Biochemist: The target is a HEAT repeat domain-containing protein from Cyanophyceae: MRKSAIQVLQKIPDARLLSTLIQTLADEYSDERKEAAIALGNLGNSDAISALQQALDDCDREVTIQAQRAIEKITLSNRLVR

The starting antibody Fv, numbered sequentially along each chain, is: VH: QVQLQESGPGLVKPSETLSLTCTVSGGSVISSNYAWGWIRQPPGKGLEWIGSIDYSGRTDYNPSLKSRVTISVDTSKNQFSLKMNSMTAADTAVYYCARVEVRERGGRYPYGSVPVDYWGQGTLVTVSS VL: QSALTQPPSVSGAPGQRVAISCTGSSASILLLRIVHWYQQLPRTAPKLLIYGNNKRASGVPDRFSGSQSGTSASLVITGLQPEDEADYFCQSFGYSLGLHVFGTGTKVTVL

Structure prediction before any mutation:
């Protein structure tokens, strides 16, 4: 997933988008946490890995699955880019 | 003290549907602290998770079994059930019903940390013509 | 194959120490983040022995202990007693699979 496409759609700096999505991993609603994990995976920024690893401890099954998928997506994306 | 008891046939013909029921006593199937699961153990082999259902009716199924498994709750009888279609000899196993603790004091367990805190006695299901 | 491998058997004399390993497959990226252990006495259902890596279930003697590191976990029984003769299973969650997985099981024999 190209980082620039997500950044254009949201029209905010990549660093602020990253921090906002990481904060959303702690939202009270599991749907928001799930969507944040998906978006972090699409963003492809490896700085999200630590927060996504913590999201593996979520009480909601879908959040944990999407956190793992996001970690895998980021890891593969960074390898392919270089 | 909670008690779980399986009931159902011990013999099932190939291609037929297994139907098992677990009766819960000493607790409620609609408690938000627990999910209710099914686990099986082929003779002389390890344990395999089949699936679970929680108080709100949300189900989690083993992906390799999902197409032929249904878990349901009957709140009026304080029971939960397993149906498994298209049985084969490979499905011969002891079937356990189980209580899964989803809440600990002060909060919910992480999903990957939920222990099975009570098991039924198990019922052998043999698939044979 | 099972995602969690245990030795098929271990044995010890009364009073001795035995250890049971539980090893995740690296291919599944099965991080043994939280591991539970179950004891299955002969001809009985399993029962919870250790949960959350190292916490003993109610009534479990302190001679049972658990630990976890990376893709491996261990159940240790010190001061082995005849009543400890049973099958022991580990359990963890396979995040990539979306599935709770059990170990292959270990028979403990008291000599």

Structural biologist: All structures and changes in binding here come from computation, not measurement.

Biochemist: Light Tyr95, in CDR-L3, packs against target Leu56, Thr64 and Gln68 and hydrogen-bonds to the Leu56 backbone. My colleague expects light Y95W to weaken binding. Is that so?

Structural biologist: Yes, predicted binding is far weaker, with no reliable pose. The larger indole probably cannot fit where tyrosine does.

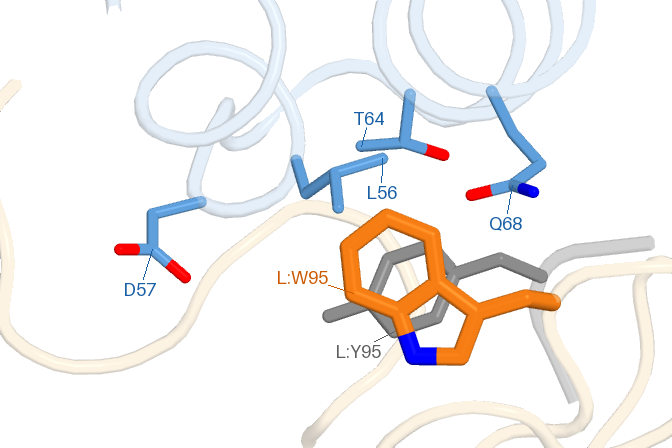
Light Y95W overlaid on the parent's pose near target Leu56, Thr64 and Gln68, with the old side chain gray, the new one orange and target residues blue. Each close-up shows one of several predicted models, with close polar atoms joined by dashes; the text counts only contacts that most of the models share.

Biochemist: Light Y95F/S96G changes that tyrosine and its neighbor, which hydrogen-bonds to target Glu72. Does it loosen the hold?

Structural biologist: Yes, the modelled hold is reduced and the pose uncertain. Both positions lose a hydrogen-bonding hydroxyl, and either loss could be responsible.

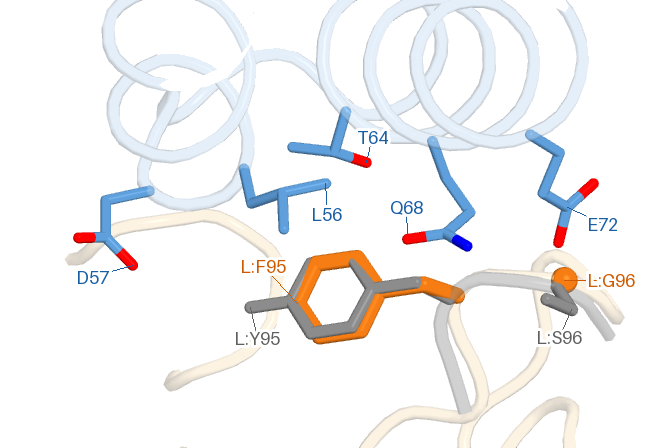
Light Y95F/S96G near target Leu56, Gln68 and Glu72.

Biochemist: Heavy Arg58, in CDR-H2, forms a salt bridge with target Asp60. Heavy Tyr111, in CDR-H3, lies against target Cys59, Asp60 and Arg61, with a backbone-to-backbone hydrogen bond to Asp58. Is heavy R58K/Y111K worth synthesizing for tighter binding?

Structural biologist: No, it is predicted to bind far worse, and no dependable pose emerges. Lysine keeps arginine's charge but cannot imitate tyrosine's flat ring, though the two effects cannot be separated.

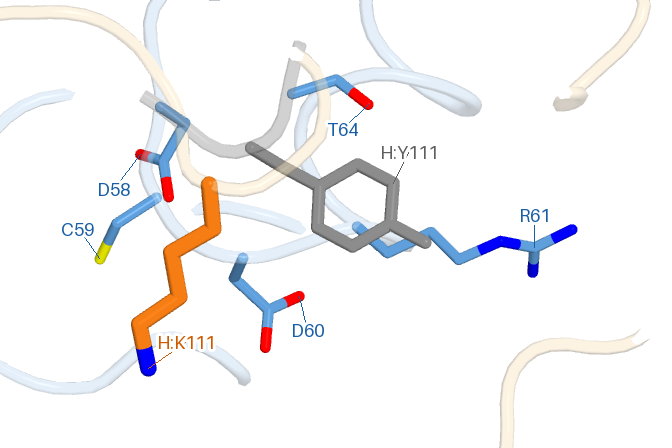
Heavy Y111K overlaid on the parent's pose near target Asp58 through Arg61.

Biochemist: Heavy R108P/Y111W replaces the same tyrosine and an arginine resting against target Cys59. How would you classify the effect on binding?

Structural biologist: Sharply decreased in the prediction, with the placement unresolved. Proline may distort CDR-H3, tryptophan may crowd the target, or both.

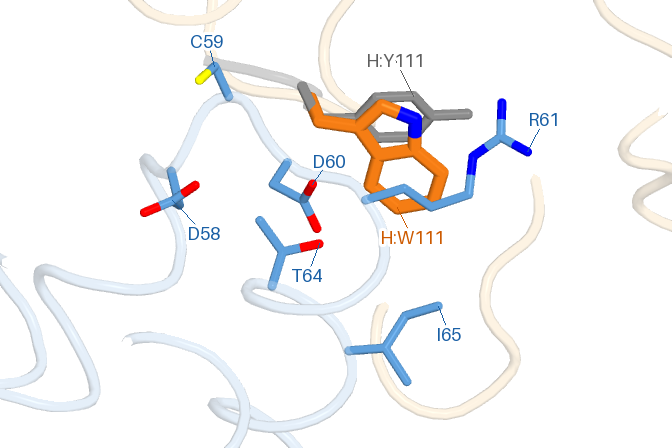
Heavy Y111W near target Asp58 through Arg61.

Biochemist: Heavy Pro110 packs against target Asp57. Is my colleague right that heavy P110N/Y111S binds more poorly than the parent?

Structural biologist: Yes, much more poorly by prediction, and without a trustworthy pose. Losing proline's rigidity and tyrosine's surface together could loosen the loop.

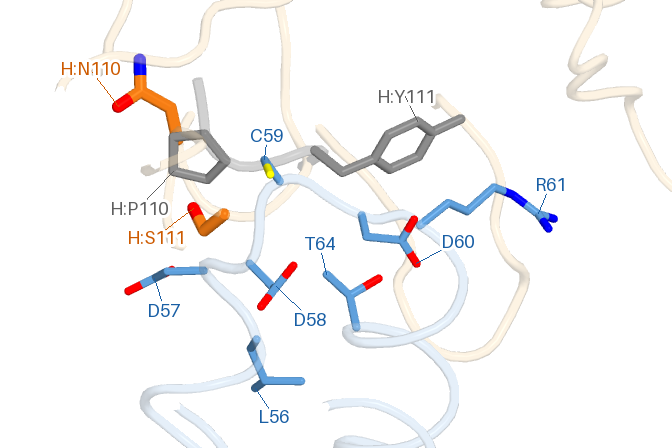
Heavy P110N/Y111S overlaid on the parent's pose near target Asp57 through Arg61.

Biochemist: Light Arg33, in CDR-L1, leans on target Leu56 and forms a salt bridge with Asp57. Does light R33D reduce the grip?

Structural biologist: Yes, the computed grip falls steeply, and the complex is poorly defined. Aspartate would remove the salt bridge and set a negative charge near target Asp57.

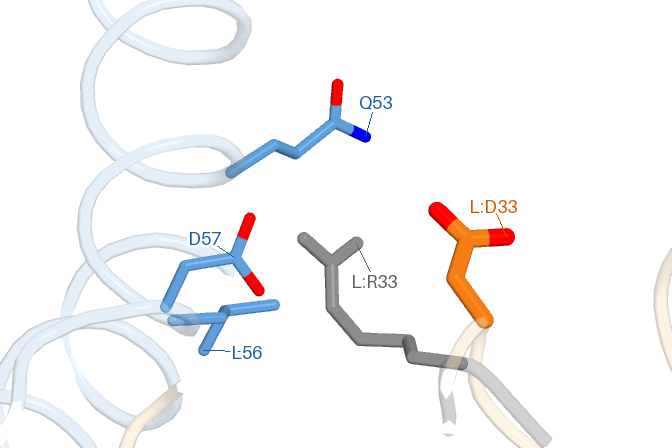
Light R33D overlaid on the parent's pose near target Gln53, Leu56 and Asp57.

Biochemist: Light R33L puts a hydrophobic residue there, beside target Leu56. Is it worth making?

Structural biologist: No, expected binding is again far worse, with no settled pose. Leucine brings no repelling charge, so both mutants probably miss arginine's positive charge and reach.

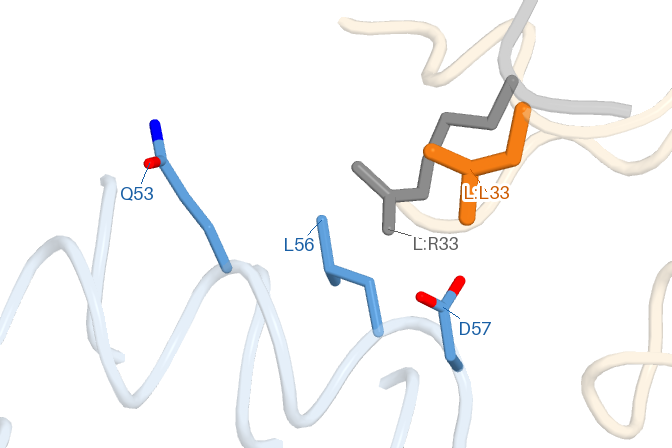
Light R33L overlaid on the parent's pose near target Gln53, Leu56 and Asp57.

Biochemist: Light Y95D puts an acid in place of the ring against target Leu56, Thr64 and Gln68. Is binding increased, decreased or unchanged?

Structural biologist: Greatly decreased, the model says, and it finds no convincing pose. Aspartate is probably too short and too charged to cover that helical surface.

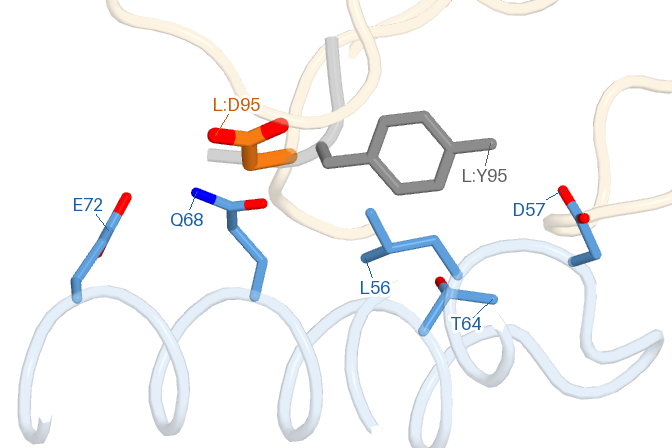
Light Y95D overlaid on the parent's pose near target Leu56, Thr64 and Gln68.

Biochemist: Heavy Y111L with light Y95R replaces the tyrosines against target Cys59 and Leu56, respectively. My colleague suspects weaker binding. Do you agree?

Structural biologist: Yes, predicted binding is far weaker and the pose unreliable. Neither replacement offers an aromatic face, but I cannot apportion the loss.

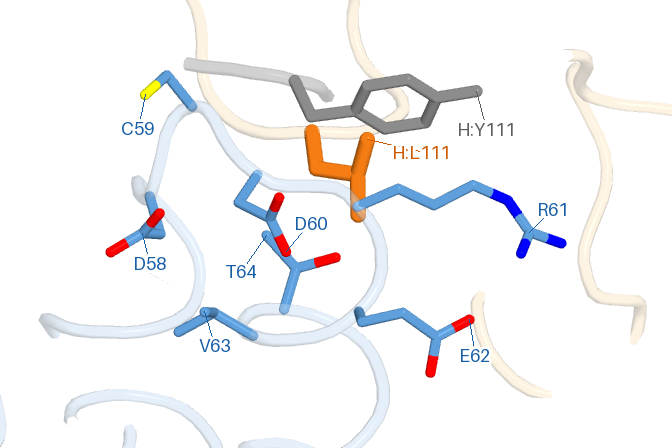
Heavy Y111L overlaid on the parent's pose near target Asp58 through Thr64.

Biochemist: Heavy Glu104, in CDR-H3, makes no lasting contact with the target. Does heavy E104Q weaken the hold?

Structural biologist: No, the predicted hold becomes firmer, and this mutant becomes the parent. Glutamine makes no lasting contact either, so contacts don't explain the gain. Removing a negative charge might ease the approach to target Asp57, Asp58 and Asp60.

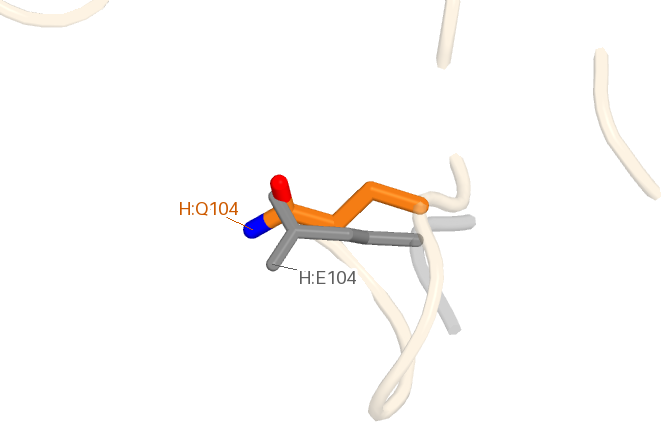
Heavy E104Q, with no target residue close enough to be drawn.

Biochemist: In this parent, heavy Tyr111 still bonds to the backbone of target Asp58 and packs against Cys59 and Arg61. Is heavy Y111R worth synthesizing?

Structural biologist: No, it is expected to bind far worse, with no secure pose. This mutation isolates the position. Arginine could make the same backbone bond, so the ring's packing probably matters, and target Arg61 may also repel the new charge.

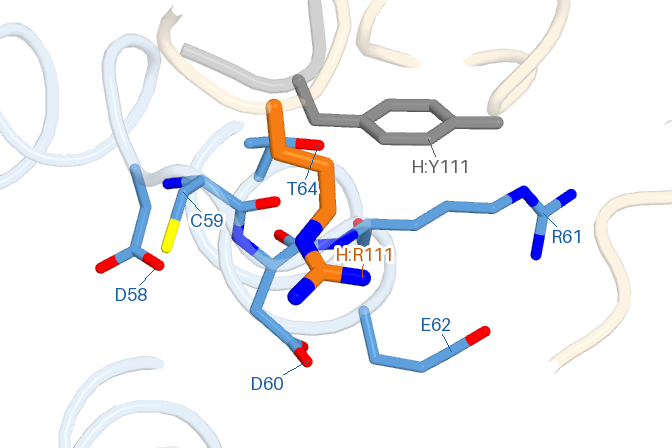
Heavy Y111R overlaid on the parent's pose near target Asp58 through Glu62.

Biochemist: Heavy Tyr109 only grazes target Cys59, and light Leu97 has no persistent target contact. How do you classify heavy Y109L with light L97F?

Structural biologist: Predicted binding is increased, so both join the parent. Heavy Leu109 still grazes target Cys59, and light Phe97 now brushes target Arg61. Such faint contacts explain little, and neither mutation can be credited alone.

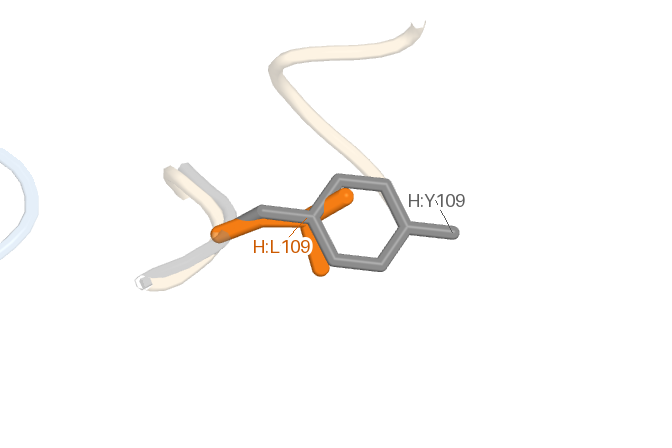
Heavy Y109L, with no target residue close enough to be drawn.

Biochemist: Heavy Y111N with light F93Y alters the tyrosine against target Cys59 and Arg61, and a phenylalanine just reaching target Thr64. Does it bind more poorly, as my colleague thinks?

Structural biologist: Yes, far more poorly in the model, with no credible pose. Losing the heavy-chain ring could suffice, so the added light-chain hydroxyl cannot be judged.

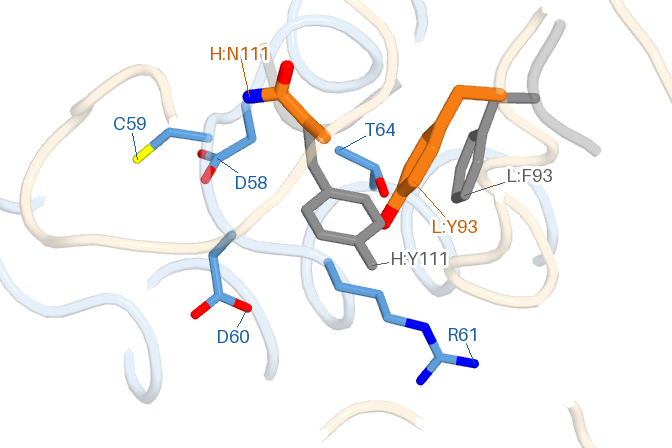
Heavy Y111N and light F93Y overlaid on the parent's pose near target Cys59, Arg61 and Thr64.

Biochemist: Neither heavy Val100, in CDR-H3, nor light Gly94, in CDR-L3, keeps contact with the target. Does heavy V100I with light G94A reduce the hold?

Structural biologist: No, the computed hold strengthens, and both are carried forward. Neither new residue makes steady contact. Each adds one carbon and might stabilize its loop, but that is conjecture.

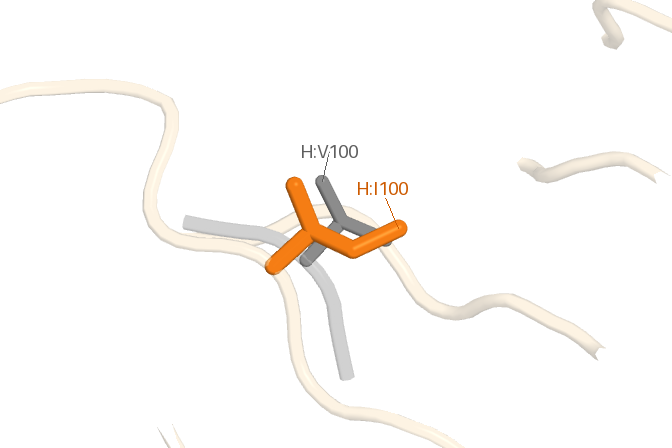
Heavy V100I, with no target residue close enough to be drawn.

Biochemist: Light F93V/G98N changes the phenylalanine skimming target Thr64 and a glycine whose backbone hydrogen-bonds to target Arg61. Is it worth making?

Structural biologist: No, predicted binding is much worse and the pose indeterminate. Asparagine may disturb a turn suited to glycine, or valine may leave a cavity.

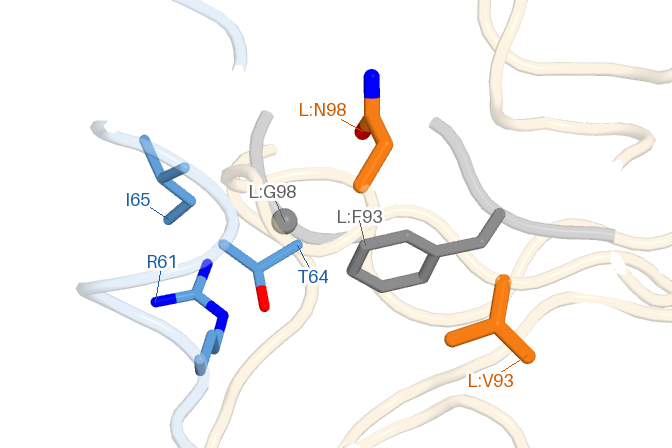
Light F93V/G98N overlaid on the parent's pose near target Arg61, Thr64 and Ile65.

Biochemist: Heavy Y111E places an acid where the ring meets target Cys59 and Arg61. What is your classification?

Structural biologist: A large predicted decrease, without a reliable pose. Glutamate might have paired with target Arg61, yet it fares like arginine here. With both charges disfavored, lost ring packing is the likelier shared cause.

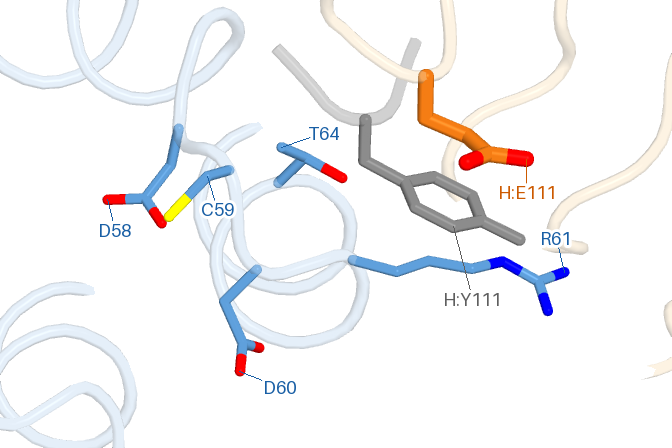
Heavy Y111E near target Asp58 through Arg61.

Biochemist: Which design is best overall?

Structural biologist: The one with heavy V100I/E104Q/Y109L and light G94A/L97F, which has a confidently modelled interface and is predicted to bind far better than the start: VH: QVQLQESGPGLVKPSETLSLTCTVSGGSVISSNYAWGWIRQPPGKGLEWIGSIDYSGRTDYNPSLKSRVTISVDTSKNQFSLKMNSMTAADTAVYYCARIEVRQRGGRLPYGSVPVDYWGQGTLVTVSS VL: QSALTQPPSVSGAPGQRVAISCTGSSASILLLRIVHWYQQLPRTAPKLLIYGNNKRASGVPDRFSGSQSGTSASLVITGLQPEDEADYFCQSFAYSFGLHVFGTGTKVTVL

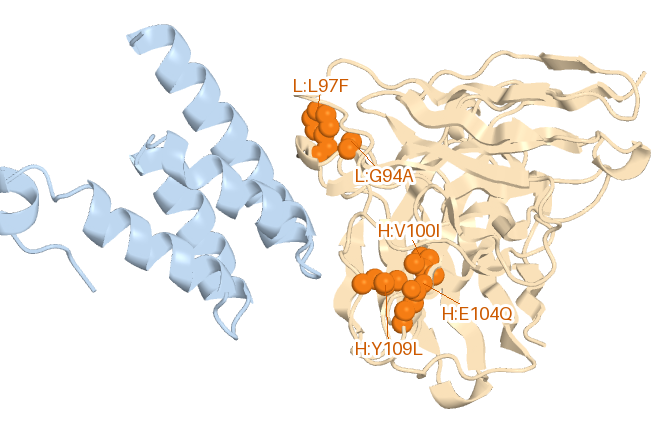
The final complex, with the target pale blue, the binder pale orange and side chains differing from the start as orange spheres.

Biochemist: What does this target want from a binder?

Structural biologist: The predictions favor positive charges facing its aspartates: light Arg33 at target Asp57, and heavy Arg58 at target Asp60, although the latter is never changed alone.

They also favor two tyrosines. Heavy Tyr111 covers target Cys59 and Arg61 while bonding to the Asp58 backbone. Light Tyr95 packs against target Leu56 and Gln68. Its starting hydrogen bond to Leu56 is absent from the final model, so its shape may matter more than that bond.

Around these, heavy Asp60, Arg108 and Pro110 pack against target Arg61, Cys59 and Asp57, respectively. Light Ser96 hydrogen-bonds to target Glu72 and, through a backbone bond, to Arg69, while light Phe97 and Gly98 make backbone hydrogen bonds to target Arg61. A hydroxyl at light 96 and glycine at light 98 look worth keeping, though the evidence comes from double mutants.

Avoid replacing either tyrosine, or neutralizing or reversing the charge at light 33. The predicted gains all come from loop positions that had little or no target contact, with the central contact residues left in place.